Nanobody design against a polyketide cyclase / dehydrase

The target is a polyketide cyclase / dehydrase and lipid transport protein from Pseudomonadota.

Target sequence: MFKWTHSEEINTEASAEQVWAMWEDAATWPCWDHELEWVELLGAFKTGTLGQMKPKKGPKVIFTLDKVIKDVCFSNYAKLPFTRMTFDHEYISSKKSGSSNNKIRHTVTMFGILSPLFGMIIGSKIRLHLRDAMIEMNRRALTENKTIP

Starting nanobody, numbered sequentially along the chain: QVQLQESGGGLVAAGGSLRLSCAASGNTFSISLVGWYRQAPGKERELVASIISNGRPQYADSVKGRFTISRDNAKNTVYLAMASLKPEDTAVYYCAAYALTIFRNDDSYIVATAYWGQGTQVTVSS

The predicted pose of the binder on its target:
Amino acid sequence: MFKWTHSEEINTEASAEQVWAMWEDAATWPCWDHELEWVELLGAFKTGTLGQMKPKKGPKVIFTLDKVIKDVCFSNYAKLPFTRMTFDHEYISSKKSGSSNNKIRHTVTMFGILSPLFGMIIGSKIRLHLRDAMIEMNRRALTENKTIP
Amino acid sequence: QVQLQESGGGLVAAGGSLRLSCAASGNTFSISLVGWYRQAPGKERELVASIISNGRPQYADSVKGRFTISRDNAKNTVYLAMASLKPEDTAVYYCAAYALTIFRNDDSYIVATAYWGQGTQVTVSS
């Protein structure tokens, strides 16, 4: 099965709890991900919960939360025509030589026959914007600011 | 509607070559991806190669370096050039075309439709 994937990683001074606060409040994702118009989670932030999101450009997407581990990671997945799309989110702690080297990693994977096509259409926007969204999320996590623009 | 016609199959000795053709007719401008599949007796159908509208190909690991997918937009035809054929390549080969349609209502959405040819037999003798 054909696959498209893109990953971005940034260093962070924010704690796992500060980053988690940004991730778990799905309605506020458009505050730091400016490719989104709105997001609505249909229940608690836990594995199996459904949500909806509307990109500023493109159709509404229904997604499901998966692999939710508080202060560590979560993923969400959505179905595209003949293609499954997964967003993985990780907080990576590391302590070495008396200092923290913490990182945030977001990975998008599309898997299926049409993944090359969606890689061209959707993936190009992800390559352009994902890192900047993560940097803004991190900035807001450090100031504990969740204000929707 | 899209109609697909495969051709170019047949019997060939191991190490030989064949070129399959998939000619598309009907509403072909909406075709975004064409894939070649194969199904050997007693096996599941597997994707062998694909090509998207901008010409970028992809291949299954089992055929990389031996098969080449290409397209001729003027003829609405996709080709699968098969070289260094092995008995394991014996299968019915199917062409599939994937067309995207954008439906507009309160919430825009995208639908993909798959169209299939009837298949062409490739037999590679020892």

All structures and binding changes here are computational predictions, not measurements.

Round 1 applies Q58S+S108D+A112V to the starting design, and predicted affinity increases. In the binder's CDR3, Val112 keeps alanine's contacts with target Pro81 and Phe82 and also reaches Leu114, plausibly filling out a hydrophobic patch. Binder Asp108 only grazes the target's Gly58 to Lys60 loop, though its charge suits the lysine. In CDR2, the shorter Ser58 stays on target Phe2 but gives up Pro116, and binder Ser50 loses its packing on Phe2. No single replacement can take the credit, and all three carry forward as the reference, the best design so far.

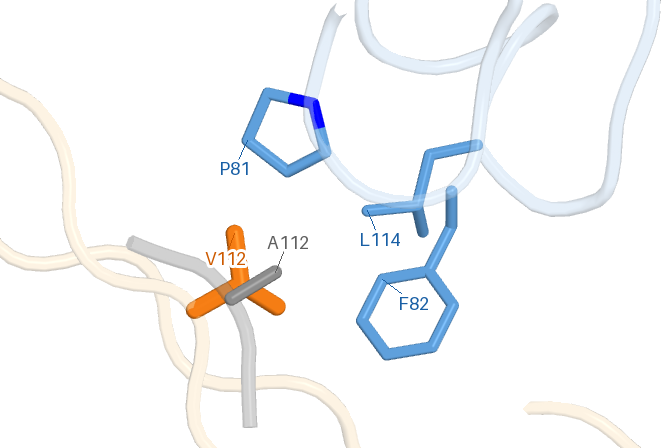
A112V beside target Pro81, Phe82 and Leu114, with the old side chain gray, the new one orange and target residues blue. In every panel, a dashed line is a polar contact in that particular model; the text goes by what most predictions agree on, which may be fewer bonds.

Round 2 tests S32I in CDR1, and the modelled interface deteriorates. Serine and isoleucine both rest against Leu117 on the target's helix, so the larger hydrophobic side chain finds no new partner. The contacts do not explain the loss, and the reference keeps Ser32.

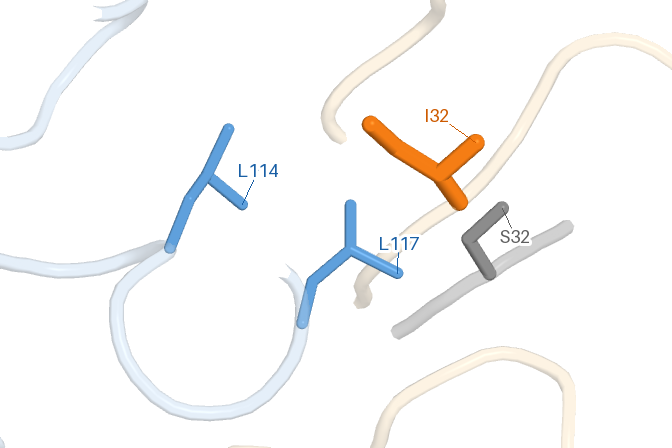
S32I with target Leu114 and Leu117.

In round 3, I52L+S58A+Y98W is predicted to diminish binding. Each new side chain keeps its predecessor's target partners: Leu52 has Pro116, Leu117 and Met120, Ala58 has Phe2, and Trp98 in CDR3 has Phe82, Ile113 and Leu114. Binder Asn54, however, slips off target Met120. The altered shapes may fit the same surfaces less well, but their effects cannot be separated, and none is kept.

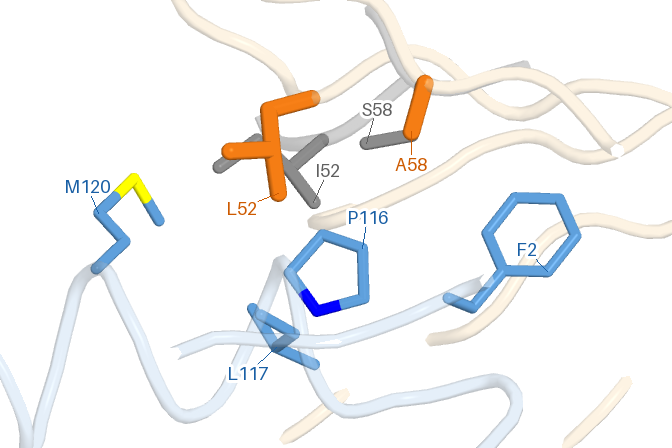
I52L and S58A with target Phe2, Pro116, Leu117 and Met120.

Round 4 brings L33M+S53F+R104E+Y109R, and the modelled interface improves. In CDR2, Ser53 only brushes target Met120, whereas Phe53 lays an aromatic ring against Leu117 and Ile121 on the hydrophobic helix. Met33 in CDR1 takes over leucine's contact with target Leu114. In CDR3, Glu104 meets target Gly58 where arginine has no lasting partner, while Arg109, like the tyrosine before it, just skims Pro59.

Other parts of the binder's CDR3 engage as well: Ile102 settles on target Pro59, and Asp108 packs against Lys60 and hydrogen-bonds to its backbone. Binder Asn54 loses target Met120. Added helix packing and an acidic side chain near a lysine-rich loop are both plausible contributors, though neither is isolated. All four replacements enter the reference.

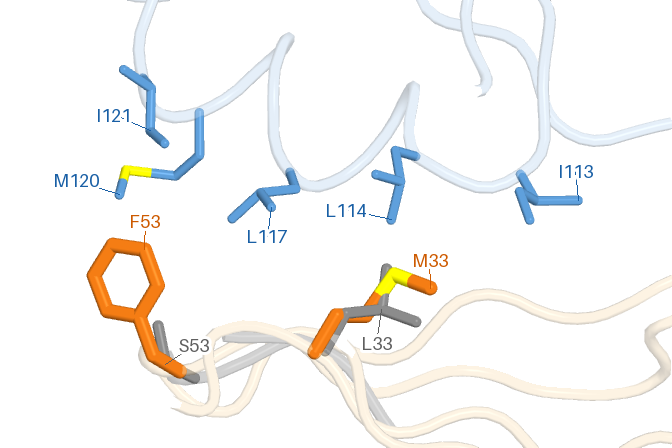
L33M and S53F with target Ile113, Leu114, Leu117, Met120 and Ile121.

Round 5 makes the single replacement D106G in CDR3, which is predicted to boost binding. Neither aspartate nor glycine has a stable contact with the target, but nearby binder Glu104 gains a hydrogen bond to the backbone of target Gly58 and packs against Pro59. The effect therefore looks indirect: glycine may allow a turn that positions Glu104 better, or removing a negative charge may ease repulsion within an acidic stretch. Gly106 joins the reference.

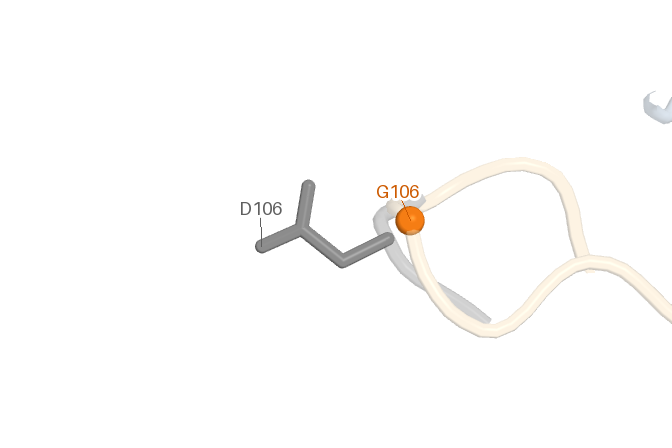
D106G, with no target residue close enough to be drawn.

With Y98F in round 6, predicted affinity decreases sharply. The binder loses only a hydroxyl, and the ring still lies against target Ile113 and Leu114. New contacts even appear, with binder Tyr37 on target Ile113, binder Ser58 on target Pro116, and a salt bridge from binder Glu104 to target Lys54. These changes do not account for the drop, but the lone replacement suggests that the hydroxyl matters. Tyr98 stays.

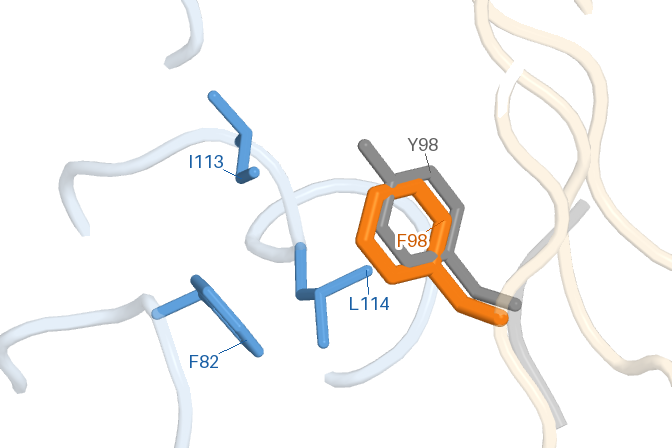
Y98F with target Phe82, Ile113 and Leu114.

Round 7 combines S32N+M33E+F53S+G106E, and the modelled interface deteriorates markedly. Binder Asn32 remains on target Leu117, and Glu33 remains on Leu114, now setting a charge against a hydrocarbon side chain. The reference's Phe53 covers target Leu117 and Met120, while serine only grazes Met120. Glu106 finds no steady partner, and binder Glu104 loses target Pro59. Lost hydrophobic packing and the reversal of round 5's glycine could each contribute, and the set is discarded.

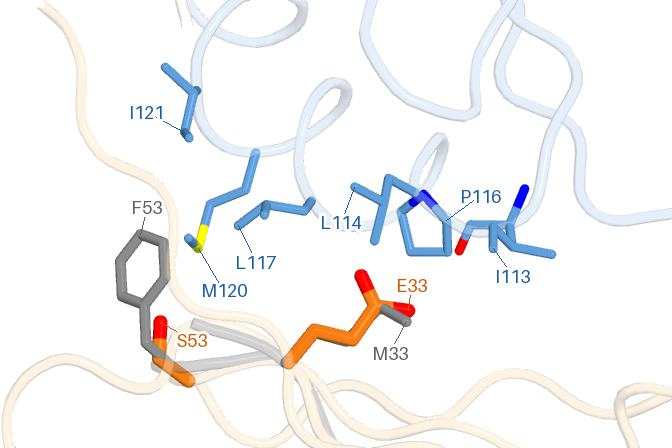
M33E and F53S with target Ile113, Leu114, Pro116, Leu117, Met120 and Ile121.

Round 8 tries F53W+S58R+Y59R+Y98L, which is predicted to diminish binding greatly. The nanobody adopts a different pose. Its Trp53 has no stable contact in place of phenylalanine's packing on the helix, and neither CDR2 arginine holds target Phe2, which Ser58 contacts and Tyr59 brushes in the reference. Binder Leu98 lands on target Leu117 and Phe118 instead of Ile113 and Leu114. Long, charged side chains may be poorly suited to the Phe2 region, but the shift prevents assigning a cause. The reference stands.

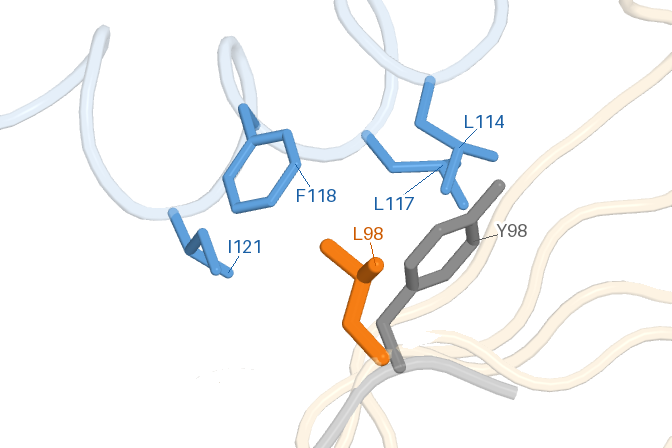
Y98L with target Leu114, Leu117, Phe118 and Ile121, the old binder laid onto the new pose.

Predicted affinity decreases with I110L in round 9. In the reference, this CDR3 isoleucine spans target Pro59, Pro81 and Phe118, which belong to two loops and the helix. Leucine keeps Pro81 and Phe118 but misses Pro59. Binder Leu100 also leaves target Phe118, binder Ile102 leaves Pro59, and binder Glu104 loses its hydrogen bond to Gly58. Since the two side chains are isomers, the branching of isoleucine probably helps to seat CDR3, and Ile110 is retained.

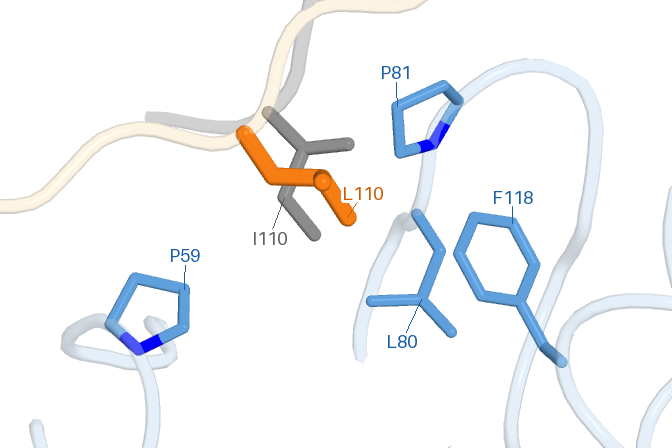
I110L with target Pro59, Leu80, Pro81 and Phe118.

Round 10 changes CDR2 with S50W+I52M+N54M, and the modelled interface deteriorates severely. No reliable pose emerges, so the new contacts are unknown. In the reference, binder Ser50 sits at the edge of target Phe2 and Pro116, Ile52 lies across Pro116, Leu117 and Met120, and Asn54 meets Met120. Tryptophan in a serine's space could crowd this surface, although that is only an inference. The replacements are dropped.

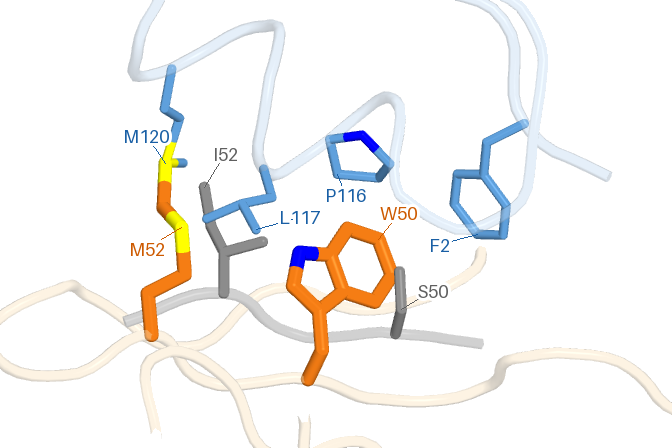
I52M and S50W with target Phe2, Pro116, Leu117 and Met120.

Round 11 tests I110G, and a large decrease in predicted affinity follows. Glycine keeps none of isoleucine's contacts with target Pro59, Pro81 and Phe118. The binder's Leu100, Ile102 and Glu104 also lose their packing on target Phe118, Pro59 and Gly58, respectively. Together with round 9, this suggests that position 110 supports the surrounding loop and needs both hydrophobic bulk and a particular shape. The reference is unchanged.

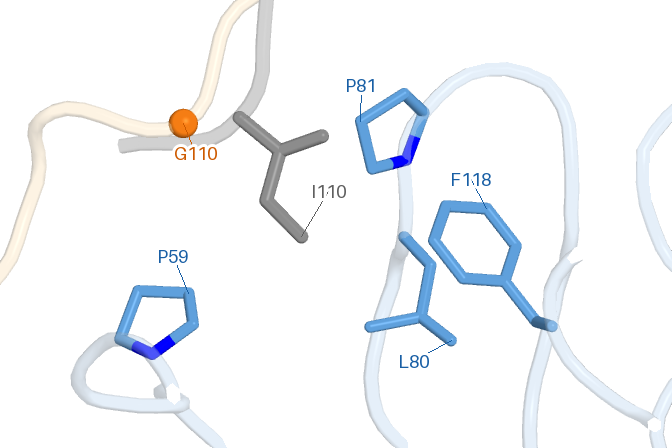
I110G with target Pro59, Leu80, Pro81 and Phe118.

For round 12, F53L+Y98D+E104R is predicted to diminish binding substantially. The variant cannot be placed on the target with confidence. It removes the binder's aromatic rings from target Leu117 and Met120 and from Ile113 and Leu114, offering the latter pair a charged aspartate. It also reverses the charge of the side chain that hydrogen-bonds to target Gly58. Any of these could be costly, and none carries forward.

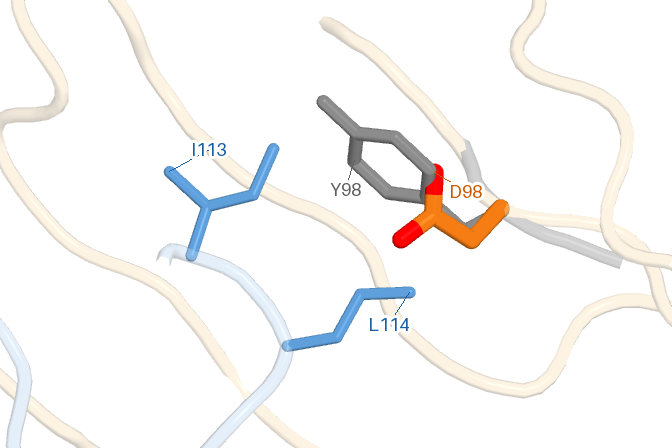
Y98D with target Ile113 and Leu114, the variant laid onto the earlier design's pose.

In round 13, the replacement is S58F, and the modelled interface deteriorates. Binder Ser58 contacts target Phe2, but the new ring goes to Pro116 instead of pairing with that aromatic residue. Leu47 in the binder's framework also loses target Ile113. The added bulk may disturb this edge of the interface, so the reference keeps serine.

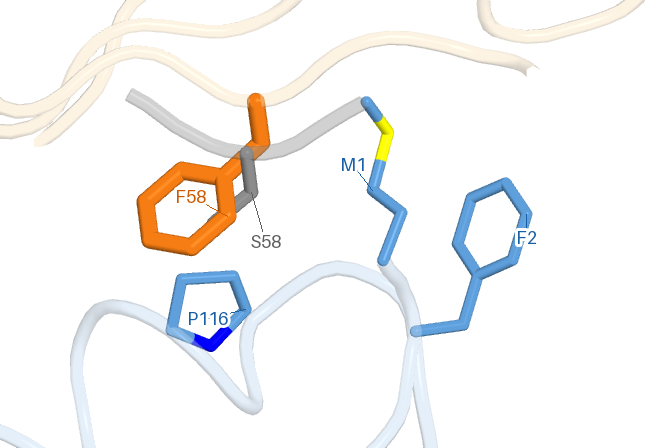
S58F with target Met1, Phe2 and Pro116.

Round 14 introduces I102L in CDR3, and predicted affinity decreases. Leucine still rests on target Pro59, but binder Glu104 loses its packing on Gly58 and Pro59 along with its backbone hydrogen bond. As at position 110, moving a branch point seems to unsettle neighbouring residues. Ile102 remains.

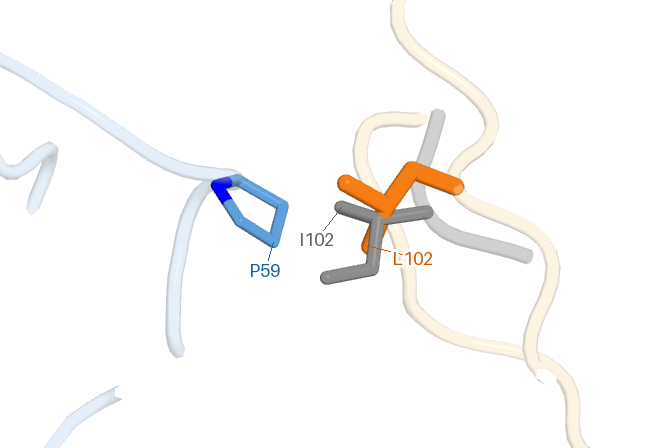
I102L with target Pro59.

Round 15 applies I52Q+F53Y+Y98W+R109M and is predicted to diminish binding considerably. There is no dependable pose to inspect. The binder's Gln52 and Tyr53 add polar groups where isoleucine and phenylalanine cover the target's Pro116, Leu117 and Met120, which may be unfavourable. Trp98 enlarges the ring facing target Ile113 and Leu114, and Met109 replaces an arginine that only skims Pro59. The individual costs are unknown, and the set is not adopted.

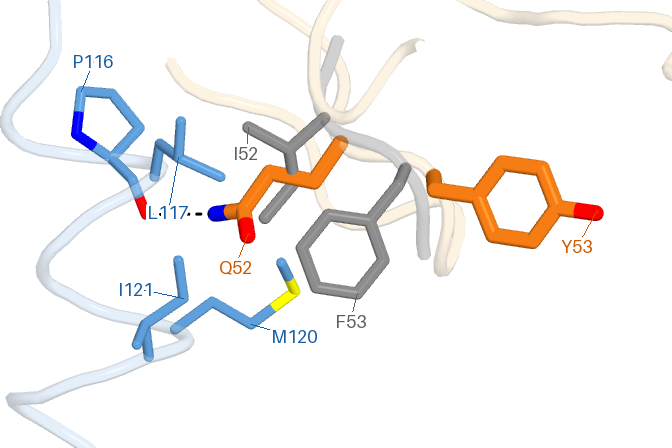
I52Q and F53Y with target Pro116, Leu117, Met120 and Ile121.

With S32Y+F53V+L100K in round 16, the modelled interface deteriorates heavily, and again no trustworthy pose results. All three binder positions face the target's helix in the reference: Ser32 on Leu117, Phe53 on Leu117 and Met120, and Leu100 on Phe118. Crowding by tyrosine, reduced coverage by valine and a lysine charge on a nonpolar surface are all possible causes. The reference is kept.

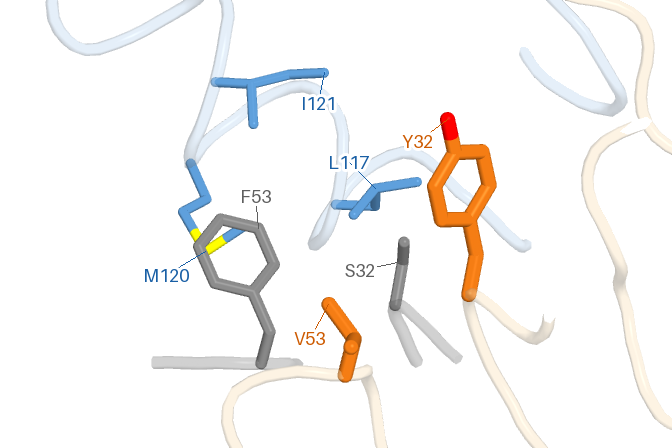
F53V and S32Y with target Leu117, Met120 and Ile121.

Round 17 tests F53Y+Y98F+V112Y, and predicted affinity decreases steeply, leaving the pose uncertain. Y98F is already predicted to be very costly alone, so the other replacements cannot be judged separately. Binder Tyr53 adds a hydroxyl to the ring facing target Leu117 and Met120, and Tyr112 may be too large for valine's place among target Pro81, Phe82 and Leu114. None is carried forward.

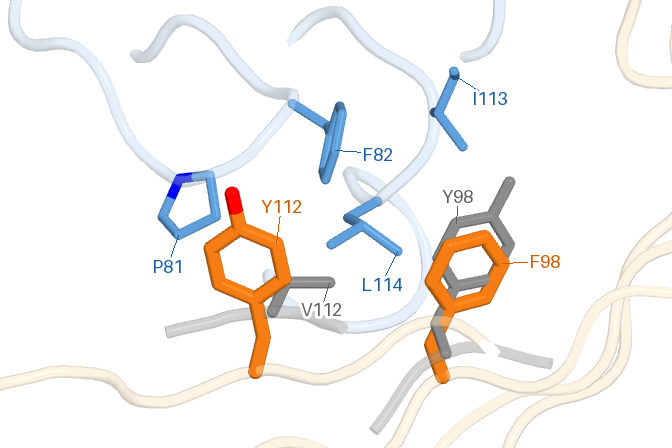
V112Y and Y98F with target Pro81, Phe82, Ile113 and Leu114.

The best design overall is the reference from round 5, carrying L33M+S53F+Q58S+R104E+D106G+S108D+Y109R+A112V. Its interface is modelled with confidence, and its predicted affinity is far higher than that of the starting design.

Best design: QVQLQESGGGLVAAGGSLRLSCAASGNTFSISMVGWYRQAPGKERELVASIIFNGRPSYADSVKGRFTISRDNAKNTVYLAMASLKPEDTAVYYCAAYALTIFENGDDRIVVTAYWGQGTQVTVSS

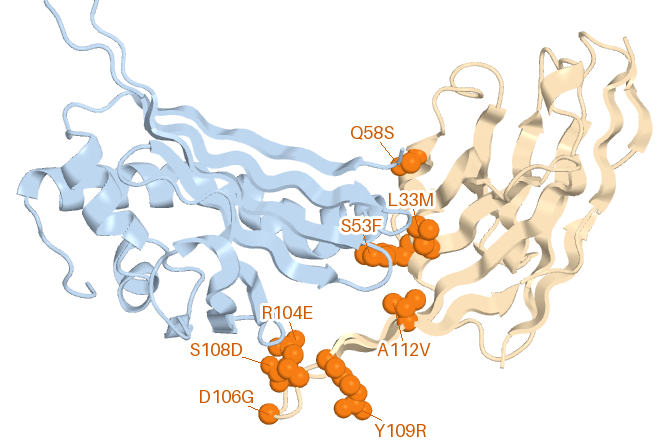
The whole final complex, with the target pale blue, the binder pale orange and side chains that differ from the start as orange spheres.

Against this target, the predictions favor closely fitting hydrophobic side chains on the helix and adjoining loops. Binder Ile52, Phe53 and Leu100 cover the target's Pro116, Leu117, Phe118 and Met120. Binder Met33 and Tyr98 meet the target's Ile113 and Leu114 patch, and the compact Val112 links Leu114 to Pro81 and Phe82. Single replacements support tyrosine at binder position 98 and isoleucine at 102 and 110, while the evidence for the others comes from combined changes.

Along the target's Gly58 to Lys60 loop, the predictions favor binder Glu104 and Asp108 hydrogen-bonding to the backbone, helped by glycine at 106. Serine is preferred to the larger hydrophobic residues tested alone at binder positions 32 and 58. The changes to avoid are stripping the side chain from position 110, removing the hydroxyl of Tyr98 and treating leucine as interchangeable with isoleucine in CDR3. Combinations that place charges or much larger rings against the target's hydrophobic surface also fare poorly in the predictions.